The target is a GP-PDE domain-containing protein from Bacillota.

Target sequence: MIVMAHRGYSNKAPENTMAAFELALKVGSDGIELDVHLSKDGKVAVIHDNNLDRTTSGTGPVGNLTMAELKELDAGSWFSPEFKGERLPTLREVLELIKDHDVLLNVETKMALGFEQLNQEVASLLDEYAMWERTIISSFNHYALVHFKQIRPQARTGILYNCGMVNPWEYAKGIDASALHANHRTIIPELVAAAQQNGMMVNVWTVDAAADIERVKLASVDGIITNVPERVRGLQ

Starting minibinder sequence: GKIPIKVNIYLDDEFEIDLNFKATYDGKEYGKQKRYDPSDPEENNGKSLEDYIKDVVKEVAKEVKPDADDSDVDASVEFKKN

Folding the sequences together gives this model.
Amino acid sequence: MIVMAHRGYSNKAPENTMAAFELALKVGSDGIELDVHLSKDGKVAVIHDNNLDRTTSGTGPVGNLTMAELKELDAGSWFSPEFKGERLPTLREVLELIKDHDVLLNVETKMALGFEQLNQEVASLLDEYAMWERTIISSFNHYALVHFKQIRPQARTGILYNCGMVNPWEYAKGIDASALHANHRTIIPELVAAAQQNGMMVNVWTVDAAADIERVKLASVDGIITNVPERVRGLQ
Amino acid sequence: GKIPIKVNIYLDDEFEIDLNFKATYDGKEYGKQKRYDPSDPEENNGKSLEDYIKDVVKEVAKEVKPDADDSDVDASVEFKKN
């Protein structure tokens, strides 16, 4: 079972920061998951929300600031004072961090509008760092996944969804996706087995509770996306 | 006077409950983030969201006033959209 650190080791460090990613690597996570948006000047910023307010000292939409302006914000104090001075990463900075580590990367694209430009910038970075074999692209906007495959047929994509889907592997195949990125509450062992028999990976999120970790492990999922990668490893 | 503690509750499309706590008192500032999962007793100590928030508010108050008790705190709660 692949253990992916959700926004890094986000239980112990501020989500989607270099501190969280470095800690995820230090504890031996199999991979990291992160979220991306475009800055005003077209750089790939690593942040979950459309707005800055929850996880930074800033306010308002991420896309209203240049990357230089975003870098002025404190992205750590919201989590705890010991992380004061953490900054929003660029995807480039994360790729520089992990290029010499044997870890997997899950990039979640967050944009409903402007997803083509975000996809092009993400794809260009993955080309530059030769990361296609180690990366899966996920999104709740499945139009963005279709577009990503159009511009880079080698890209592996995973459909994010939070509802019960009948035969989700059939839908995923129809848009050339490689994985189901399902809310863990929507899966049962029979669904996982059927998806795998149809050539789909099953990665579940966000699984932190010990009982849920055990349940998805017994269902034989391919991967687990978690805020507590050490807890998951301790239960393997 | 009372210690004003702001609690912001964030709910997102991943159904995660993120709590931001902020206190400012006598020139001291303290912030804390918690994630609440009703199915994870290791993180929520087996408590309801309301009781969990009350516990963290007490903890945050003591960071800015070590001898604080419940009567010293004026907590406000706001639901935020991302």
């Amino acid at each position: 079972m692949i253990v992916m650190a959700h926004r890094g080791y986000s239980n112990k460090a501020p989500e989607n920061t270099m501190a969280a990613f470095e800690l995820a690597l230090k504890v031996g996570s199999d991979g990291i998951e992160l979220d991306v948006h475009l800055s005003k000047d077209g750089k790939v910023a690593v942040i979950h929300d459309n707005n800055l307010d929850r996880t930074t000292s800033g306010t308002g939409p991420v896309g209203n600031l240049t990357m230089a302006e975003l870098k002025e914000l404190d992205a750590g104090s919201w989590f705890s004072p010991e992380f004061k001075g953490e900054r929003l990463p660029t995807l480039r900075e994360v790729l520089e961090l992990i290029k010499d580590h044997d870890v997997l990367l899950n990039v979640e694209t967050k944009m409903a509008l402007g997803f083509e430009q975000l996809n092009q910038e993400v794809a260009s970075l993955l080309d530059e760092y030769a990361m296609w074999e180690r990366t899966i692209i996920s999104s709740f906007n499945h139009y963005a996944l279709v577009h990503f495959k159009q511009i880079r047929p080698q890209a592996r994509t995973g459909i994010l969804y939070n509802c019960g889907m009948v035969n989700p592997w059939e839908y995923a195949k129809g848009i050339d996706a490689s994985a189901l990125h399902a809310n863990h509450r929507t899966i049962i062992p029979e669904l996982v087995a059927a998806a795998q028999q149809n050539g789909m990976m099953v990665n579940v999120w966000t699984v932190d509770a010990a009982a849920d970790i055990e349940r998805v492990k017994l269902a034989s999922v391919d991967g687990i996306i978690t805020n507590v990668p050490e807890r998951v490893r301790g239960l393997q | 006077g009372k210690i004003p503690i702001k609690v912001n509750i964030y709910l997102d499309d991943e159904f995660e409950i993120d709590l931001n706590f902020k206190a400012t008192y006598d020139g001291k500032e303290y912030g804390k983030q918690k994630r609440y999962d009703p199915s994870d007793p290791e993180e929520n100590n087996g408590k309801s969201l309301e009781d969990y928030i009350k516990d963290v508010v007490k903890e945050v108050a003591k960071e800015v006033k070590p001898d604080a008790d419940d009567s010293d705190v004026d907590a406000s709660v706001e639901f935020k959209k991302n």

Nothing here is measured in a laboratory: the structures and the effect of each change are all computed predictions.

Step 1 tries E14->L + R35->G + E42->D, which gives a poorer predicted binder than the starting design, the initial baseline. All three original residues form salt bridges: loop residue E14 with target R7, R35 on strand 3 with target E15, and loop residue E42 with target R231. Removing two of these charges may be the cost, but the variant cannot be placed reliably, and the baseline stays.

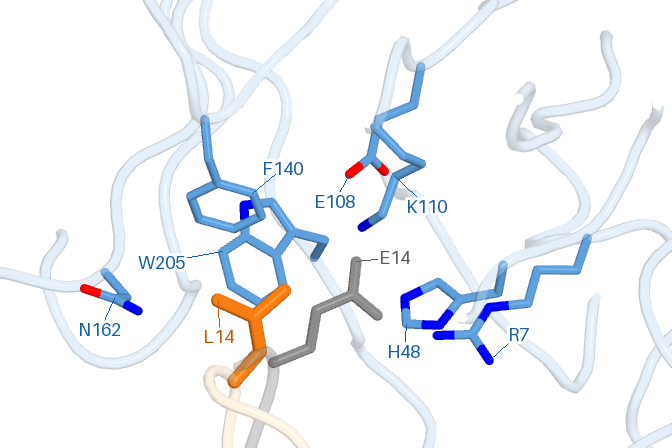
E14->L is overlaid on the earlier pose, old side chain gray and new orange, with target residues including R7, F140 and W205 in blue. Only one of the repeated predictions is pictured each time, with dashes for its possible hydrogen bonds; the discussion ignores those that don't recur across predictions.

In step 2, with E16->Q present, the binder's hold is expected to tighten greatly. This strand 2 residue trades a salt bridge with target R7 and a hydrogen bond to target T206 for a hydrogen bond to target N227. A neutral amide may fit better among the binder's many nearby acids. The variant becomes the baseline.

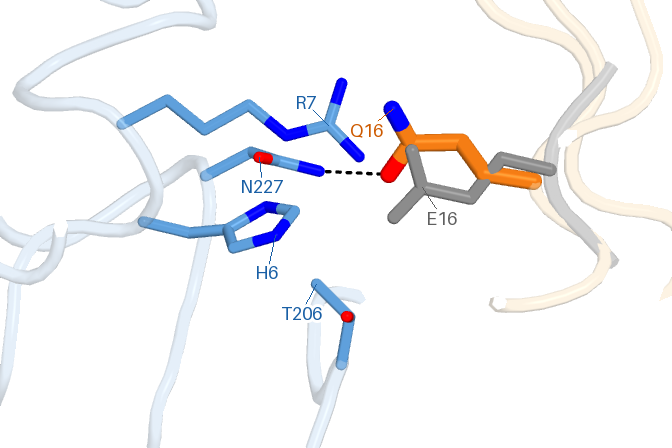
E16->Q is shown with target H6, R7, T206 and N227.

When step 3 puts D13->A into the binder, predicted affinity falls sharply. The loop aspartate forms a salt bridge with target K110, hydrogen-bonds to target H48 and rests against target F140. Alanine merely grazes target N162 and W205. Losing those polar bonds probably explains the drop, and D13 stays.

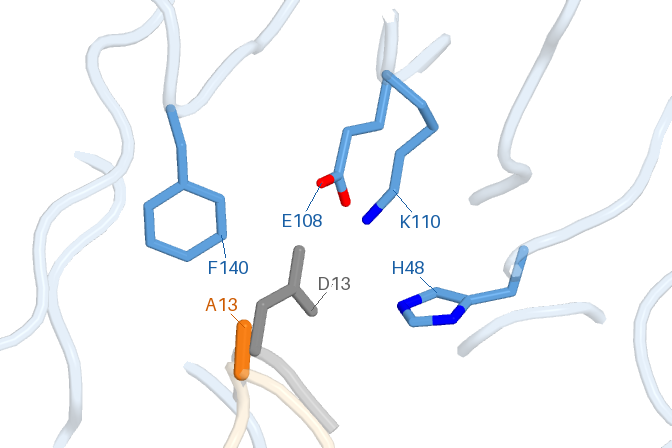
D13->A is shown with target H48, E108, K110 and F140.

For step 4, Y10->H + Q16->K + E42->Y, modelled affinity is far lower than the baseline's. Before the change, Y10 on strand 1 lies against target R54, Q16 bonds to target N227, and E42 leans on target R231. Lysine could be repelled by target R7, but there is no trustworthy pose to test that idea. The set is dropped.

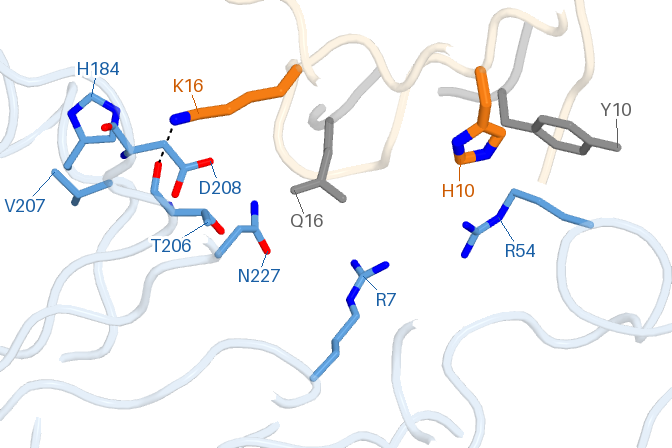
Q16->K and Y10->H are shown with target residues including R7, R54 and N227.

Computationally, the binder carrying S39->D in step 5 binds more favorably than the baseline. The loop serine hydrogen-bonds to target D212, whereas aspartate forms a salt bridge with target R185. That attraction appears to outweigh placing a negative charge near D212, and the change is kept.

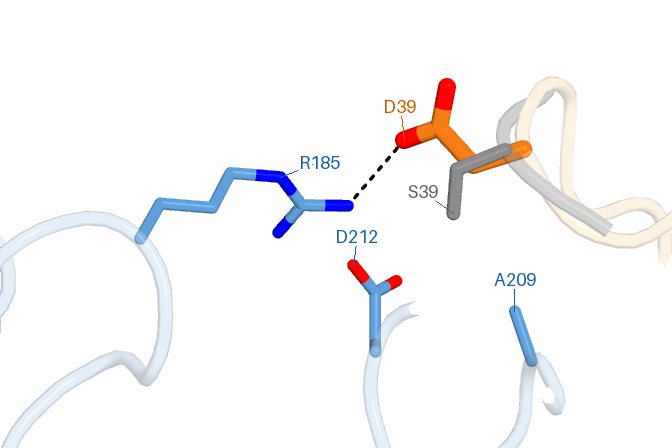
S39->D is shown with target R185, A209 and D212.

In step 6, D13->A + F15->M + R35->E makes a much poorer predicted binder, and is discarded. The changes remove D13's polar side chain, alter a strand 2 contact with target N162, and reverse a charge now paired with target D208. No dependable pose emerges, although step 3 shows that the alanine alone can do serious harm.

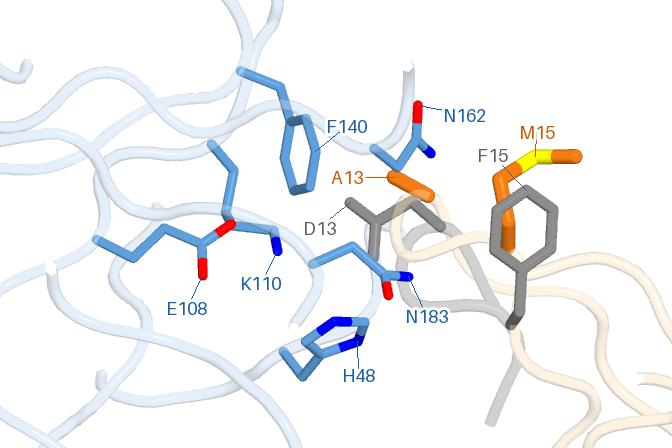
D13->A and F15->M are shown with target residues including H48, K110 and N162.

Given F15->M + D37->Y + D40->S in step 7, the modelled grip tightens. In the loop, tyrosine replaces an acid that sits close to acidic target D208, and it both hydrogen-bonds to and packs against that residue. Binder M15 only brushes target N162, and position 40 loses its salt bridge with target R231. Relieving repulsion is a plausible benefit, though no change is isolated. All three join the baseline.

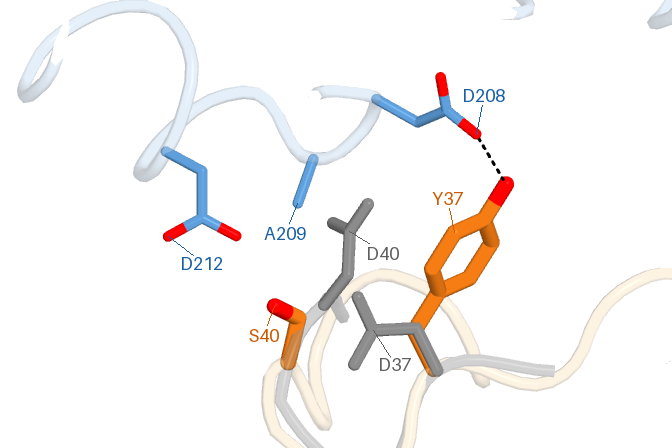
D40->S and D37->Y are shown with target D208, A209 and D212, the old binder overlaid on the new pose.

When step 8 introduces Y37->W + E42->T + E43->D, computed affinity drops steeply. Tryptophan lies against target T206 and lacks tyrosine's bond to target D208. Position 42 makes little contact either way, while the shorter acid at loop position 43 keeps its salt bridge with target R231 but moves its hydrogen bond from the backbone of target A210 to A209. Either rearrangement could hurt, and the baseline stands.

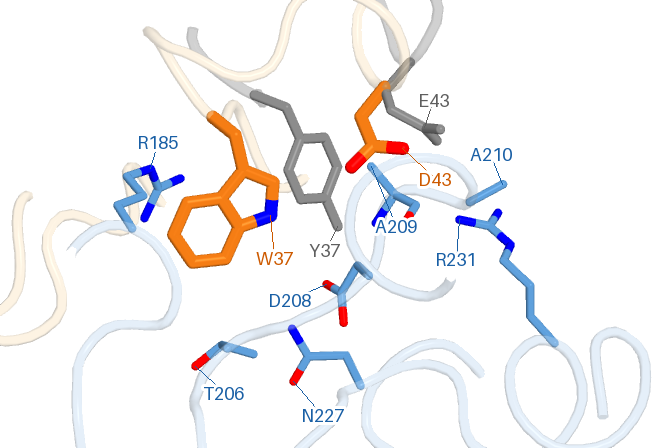
E43->D and Y37->W are shown with target residues including T206, D208, A209 and R231.

The step 9 variant, N20->F + Y30->L + Q33->M, has much lower predicted affinity and is set aside. On strand 2, phenylalanine still meets target W78 but cannot make asparagine's hydrogen bond to the backbone of target R54. On strand 3, position 30 remains marginal, and methionine touches target F79 but no longer W78. These hydrophobic side chains seem to offer little in return for the lost contacts.

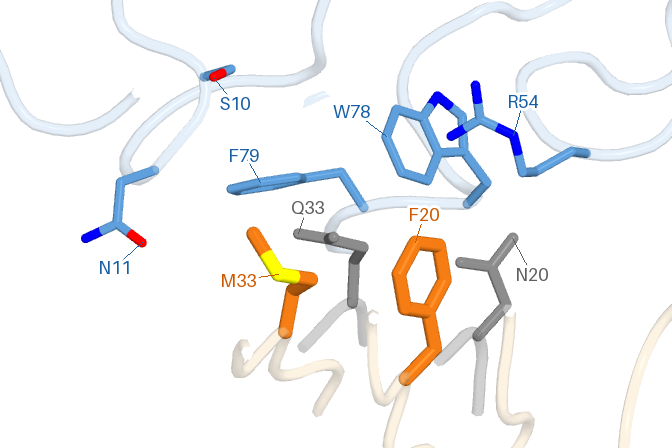
Q33->M and N20->F are shown with target S10, N11, R54, W78 and F79.

Step 10 applies D13->A to the current baseline, and the variant is computed to bind far less favorably. The contacts with target H48, K110 and F140 vanish again. Gains elsewhere evidently cannot replace them, so the aspartate remains.

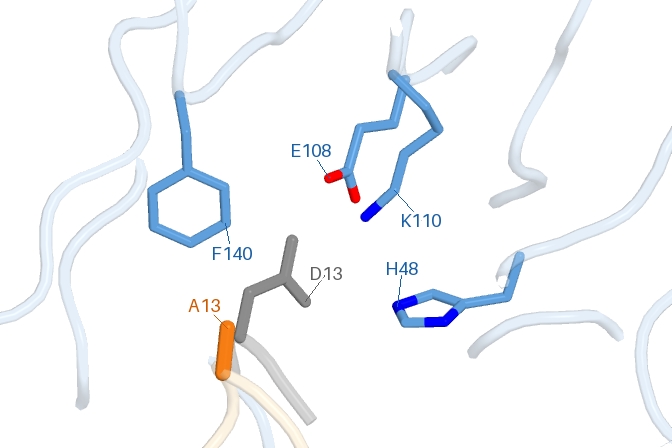
D13->A appears beside target H48, E108, K110 and F140.

Relative to the baseline, D12->N + D13->N + D39->Y in step 11 yields a far poorer predicted binder. The three aspartates, the first on strand 1, pair with target R7, K110 and R185 respectively, and none of their replacements is charged. Lost attraction is a reasonable inference, but the variant's placement is uncertain. Nothing is kept.

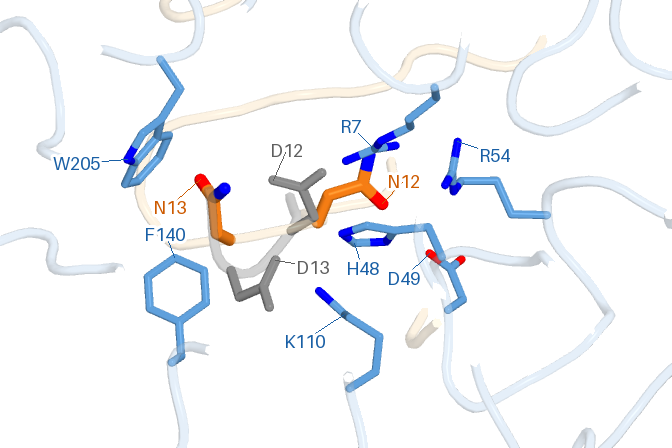
D13->N and D12->N are overlaid on the earlier pose, near target residues including R7, H48 and K110.

With Q33->A in step 12, the binder's hold is expected to stay about the same. Alanine still nestles against target W78 and F79, and its backbone hydrogen-bonds to that of F79, so the glutamine amide seems dispensable. Binder D12 also loses its salt bridge with target R7, without a clear net cost. The baseline retains Q33.

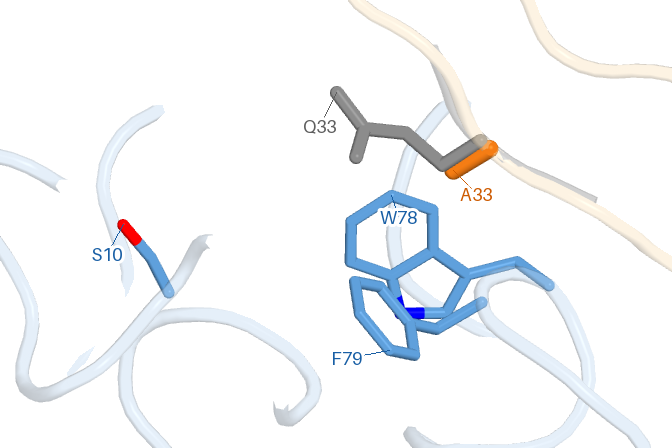
Q33->A is shown with target S10, W78 and F79.

When step 13 brings in E14->D + E42->R + E43->H, predicted affinity falls a long way. Binder E14 reaches target H6 and R7, while the shorter aspartate loses both bonds, staying against target W205 and bonding through its backbone to target R185. Arginine finds no stable partner, and histidine gives up the salt bridge with target R231. Both reach and charge may matter, and the changes are dropped.

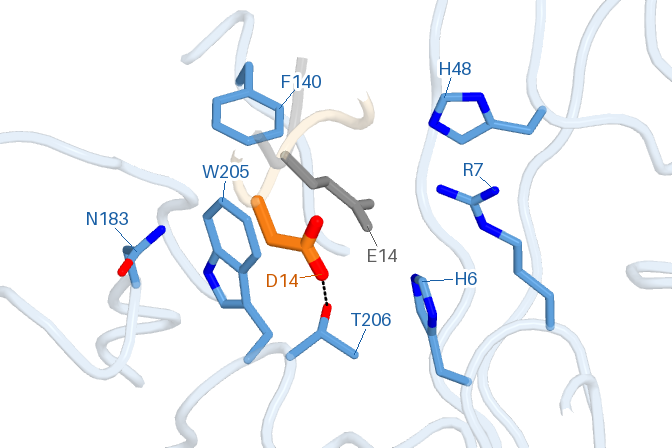
E14->D is shown with target residues including H6, R7, F140 and W205.

For E43->W in step 14, modelled affinity is far lower. Tryptophan spreads over target D208, A209, V228 and R231, but forfeits the salt bridge with R231 and the hydrogen bond to the backbone of target A210. Broader packing apparently cannot replace these polar bonds, and E43 stays.

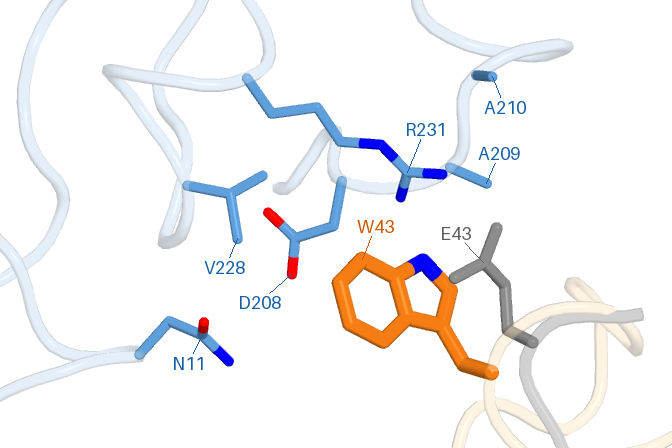
E43->W is shown with target residues including A209, A210, V228 and R231.

Computationally, D13->S + G31->Y + D39->L in step 15 binds much less favorably than the baseline. Tyrosine on strand 3 adds packing against target S77 and W78, but serine loses the salt bridge with target K110, and leucine touches target R185 without pairing with its charge. Earlier steps make the two lost acids the likelier cause. The variant is discarded.

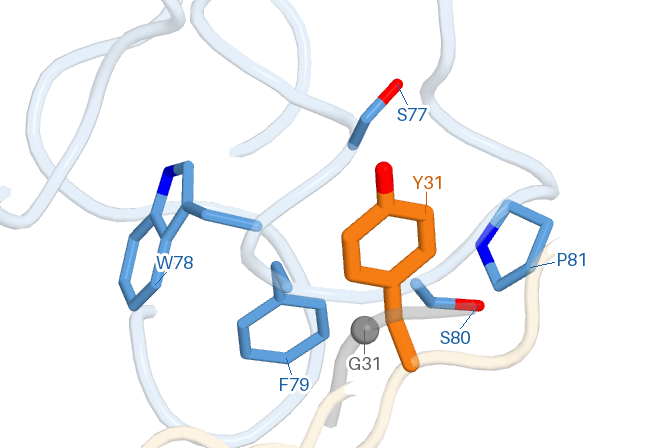
G31->Y is shown with target S77, W78, F79, S80 and P81.

In step 16, D13->W + K32->M + N82->Y makes a poorer predicted binder, leaving the baseline unchanged. Tryptophan rests on target N162 without aspartate's bonds, and position 32 on strand 3 loses a backbone hydrogen bond with target W78. At the binder's end, tyrosine packs against target D49 and R54 but lacks asparagine's hydrogen bonds to target D49 and N51. The contacts do not clearly explain why this loss is smaller than with other D13 replacements.

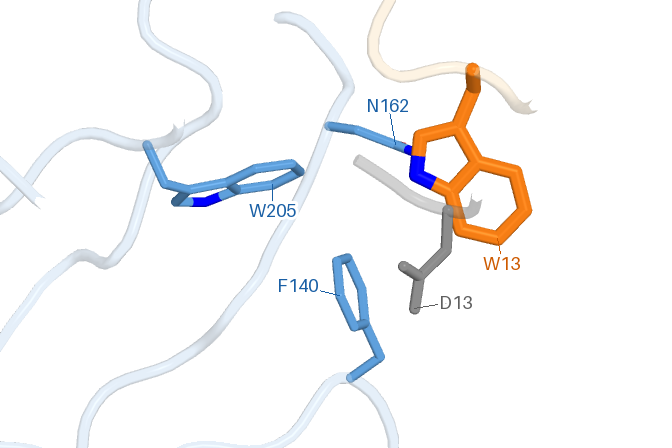
D13->W is shown with target F140, N162 and W205, the old binder overlaid on the new pose.

With G31->W in step 17, the modelled grip holds about steady. Glycine only skims the target loop from S77 to P81, whereas tryptophan packs against S77 and W78. Binder K32 meanwhile loses its backbone bond to target W78. Bulk seems tolerated here but unrewarded, and glycine stays.

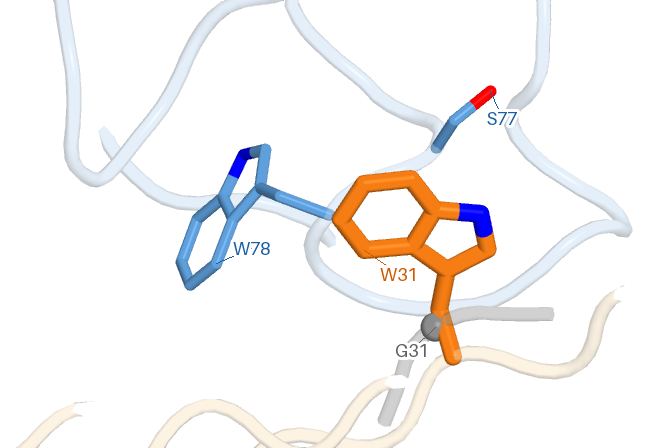
G31->W is shown with target S77 and W78.

When step 18 puts in I5->V + S48->N + V73->I, predicted affinity rises, and all three changes are kept. The positions lie on strand 1, a loop and strand 4, and none makes lasting contact with the target before or after. Binder R35 gains a hydrogen bond to the backbone of target S10, while binder K32 loses its bond to target W78. A subtle adjustment of the fold is possible, but the contacts do not explain the gain.

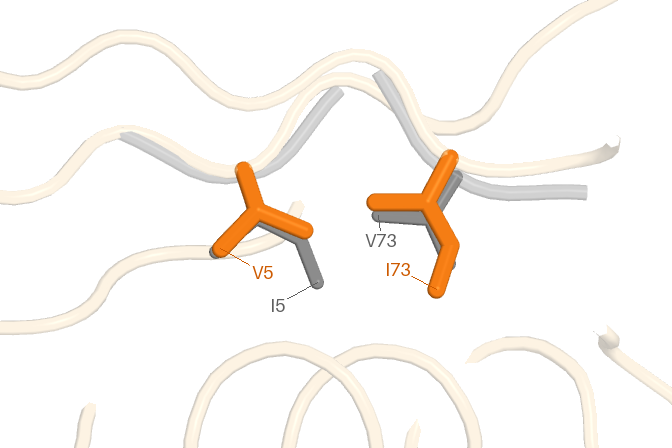
I5->V and V73->I are shown with no target residue close enough to draw.

This variant is the best overall and is predicted to bind far better than the start. It carries I5->V + F15->M + E16->Q + D37->Y + S39->D + D40->S + S48->N + V73->I.

Final sequence: GKIPVKVNIYLDDEMQIDLNFKATYDGKEYGKQKRYYPDSPEENNGKNLEDYIKDVVKEVAKEVKPDADDSDIDASVEFKKN

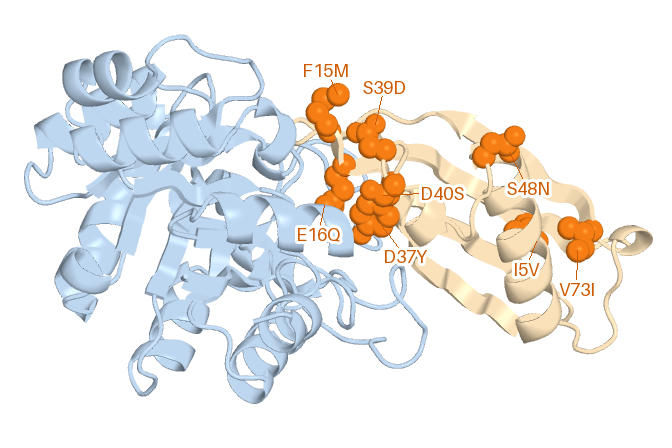
The final complex shows the target in pale blue and the binder in pale orange, with side chains that differ from the start as orange spheres.

The predictions favor a binder that sets acids against this target's basic residues. The firmest evidence is for binder D13 facing target K110 and H48, binder E43 facing target R231, and binder D39 facing target R185. Combined changes also suggest keeping a full-length glutamate at position 14 to reach target H6 and R7. Elsewhere, neutral hydrogen-bonding groups are favored: glutamine at 16 for target N227 and, less certainly, tyrosine at 37 for target D208. Binder Y10, D18, N20, R35 and N82 supply further contacts, though none is tested alone.

The predictions argue against trading the key acids for small or hydrophobic side chains, and against an acid at 16. Binder positions 31 and 33, beside target W78 and F79, tolerate tryptophan and alanine respectively, but gain nothing from them. On this surface, well-placed polar bonds appear to count for more than added bulk.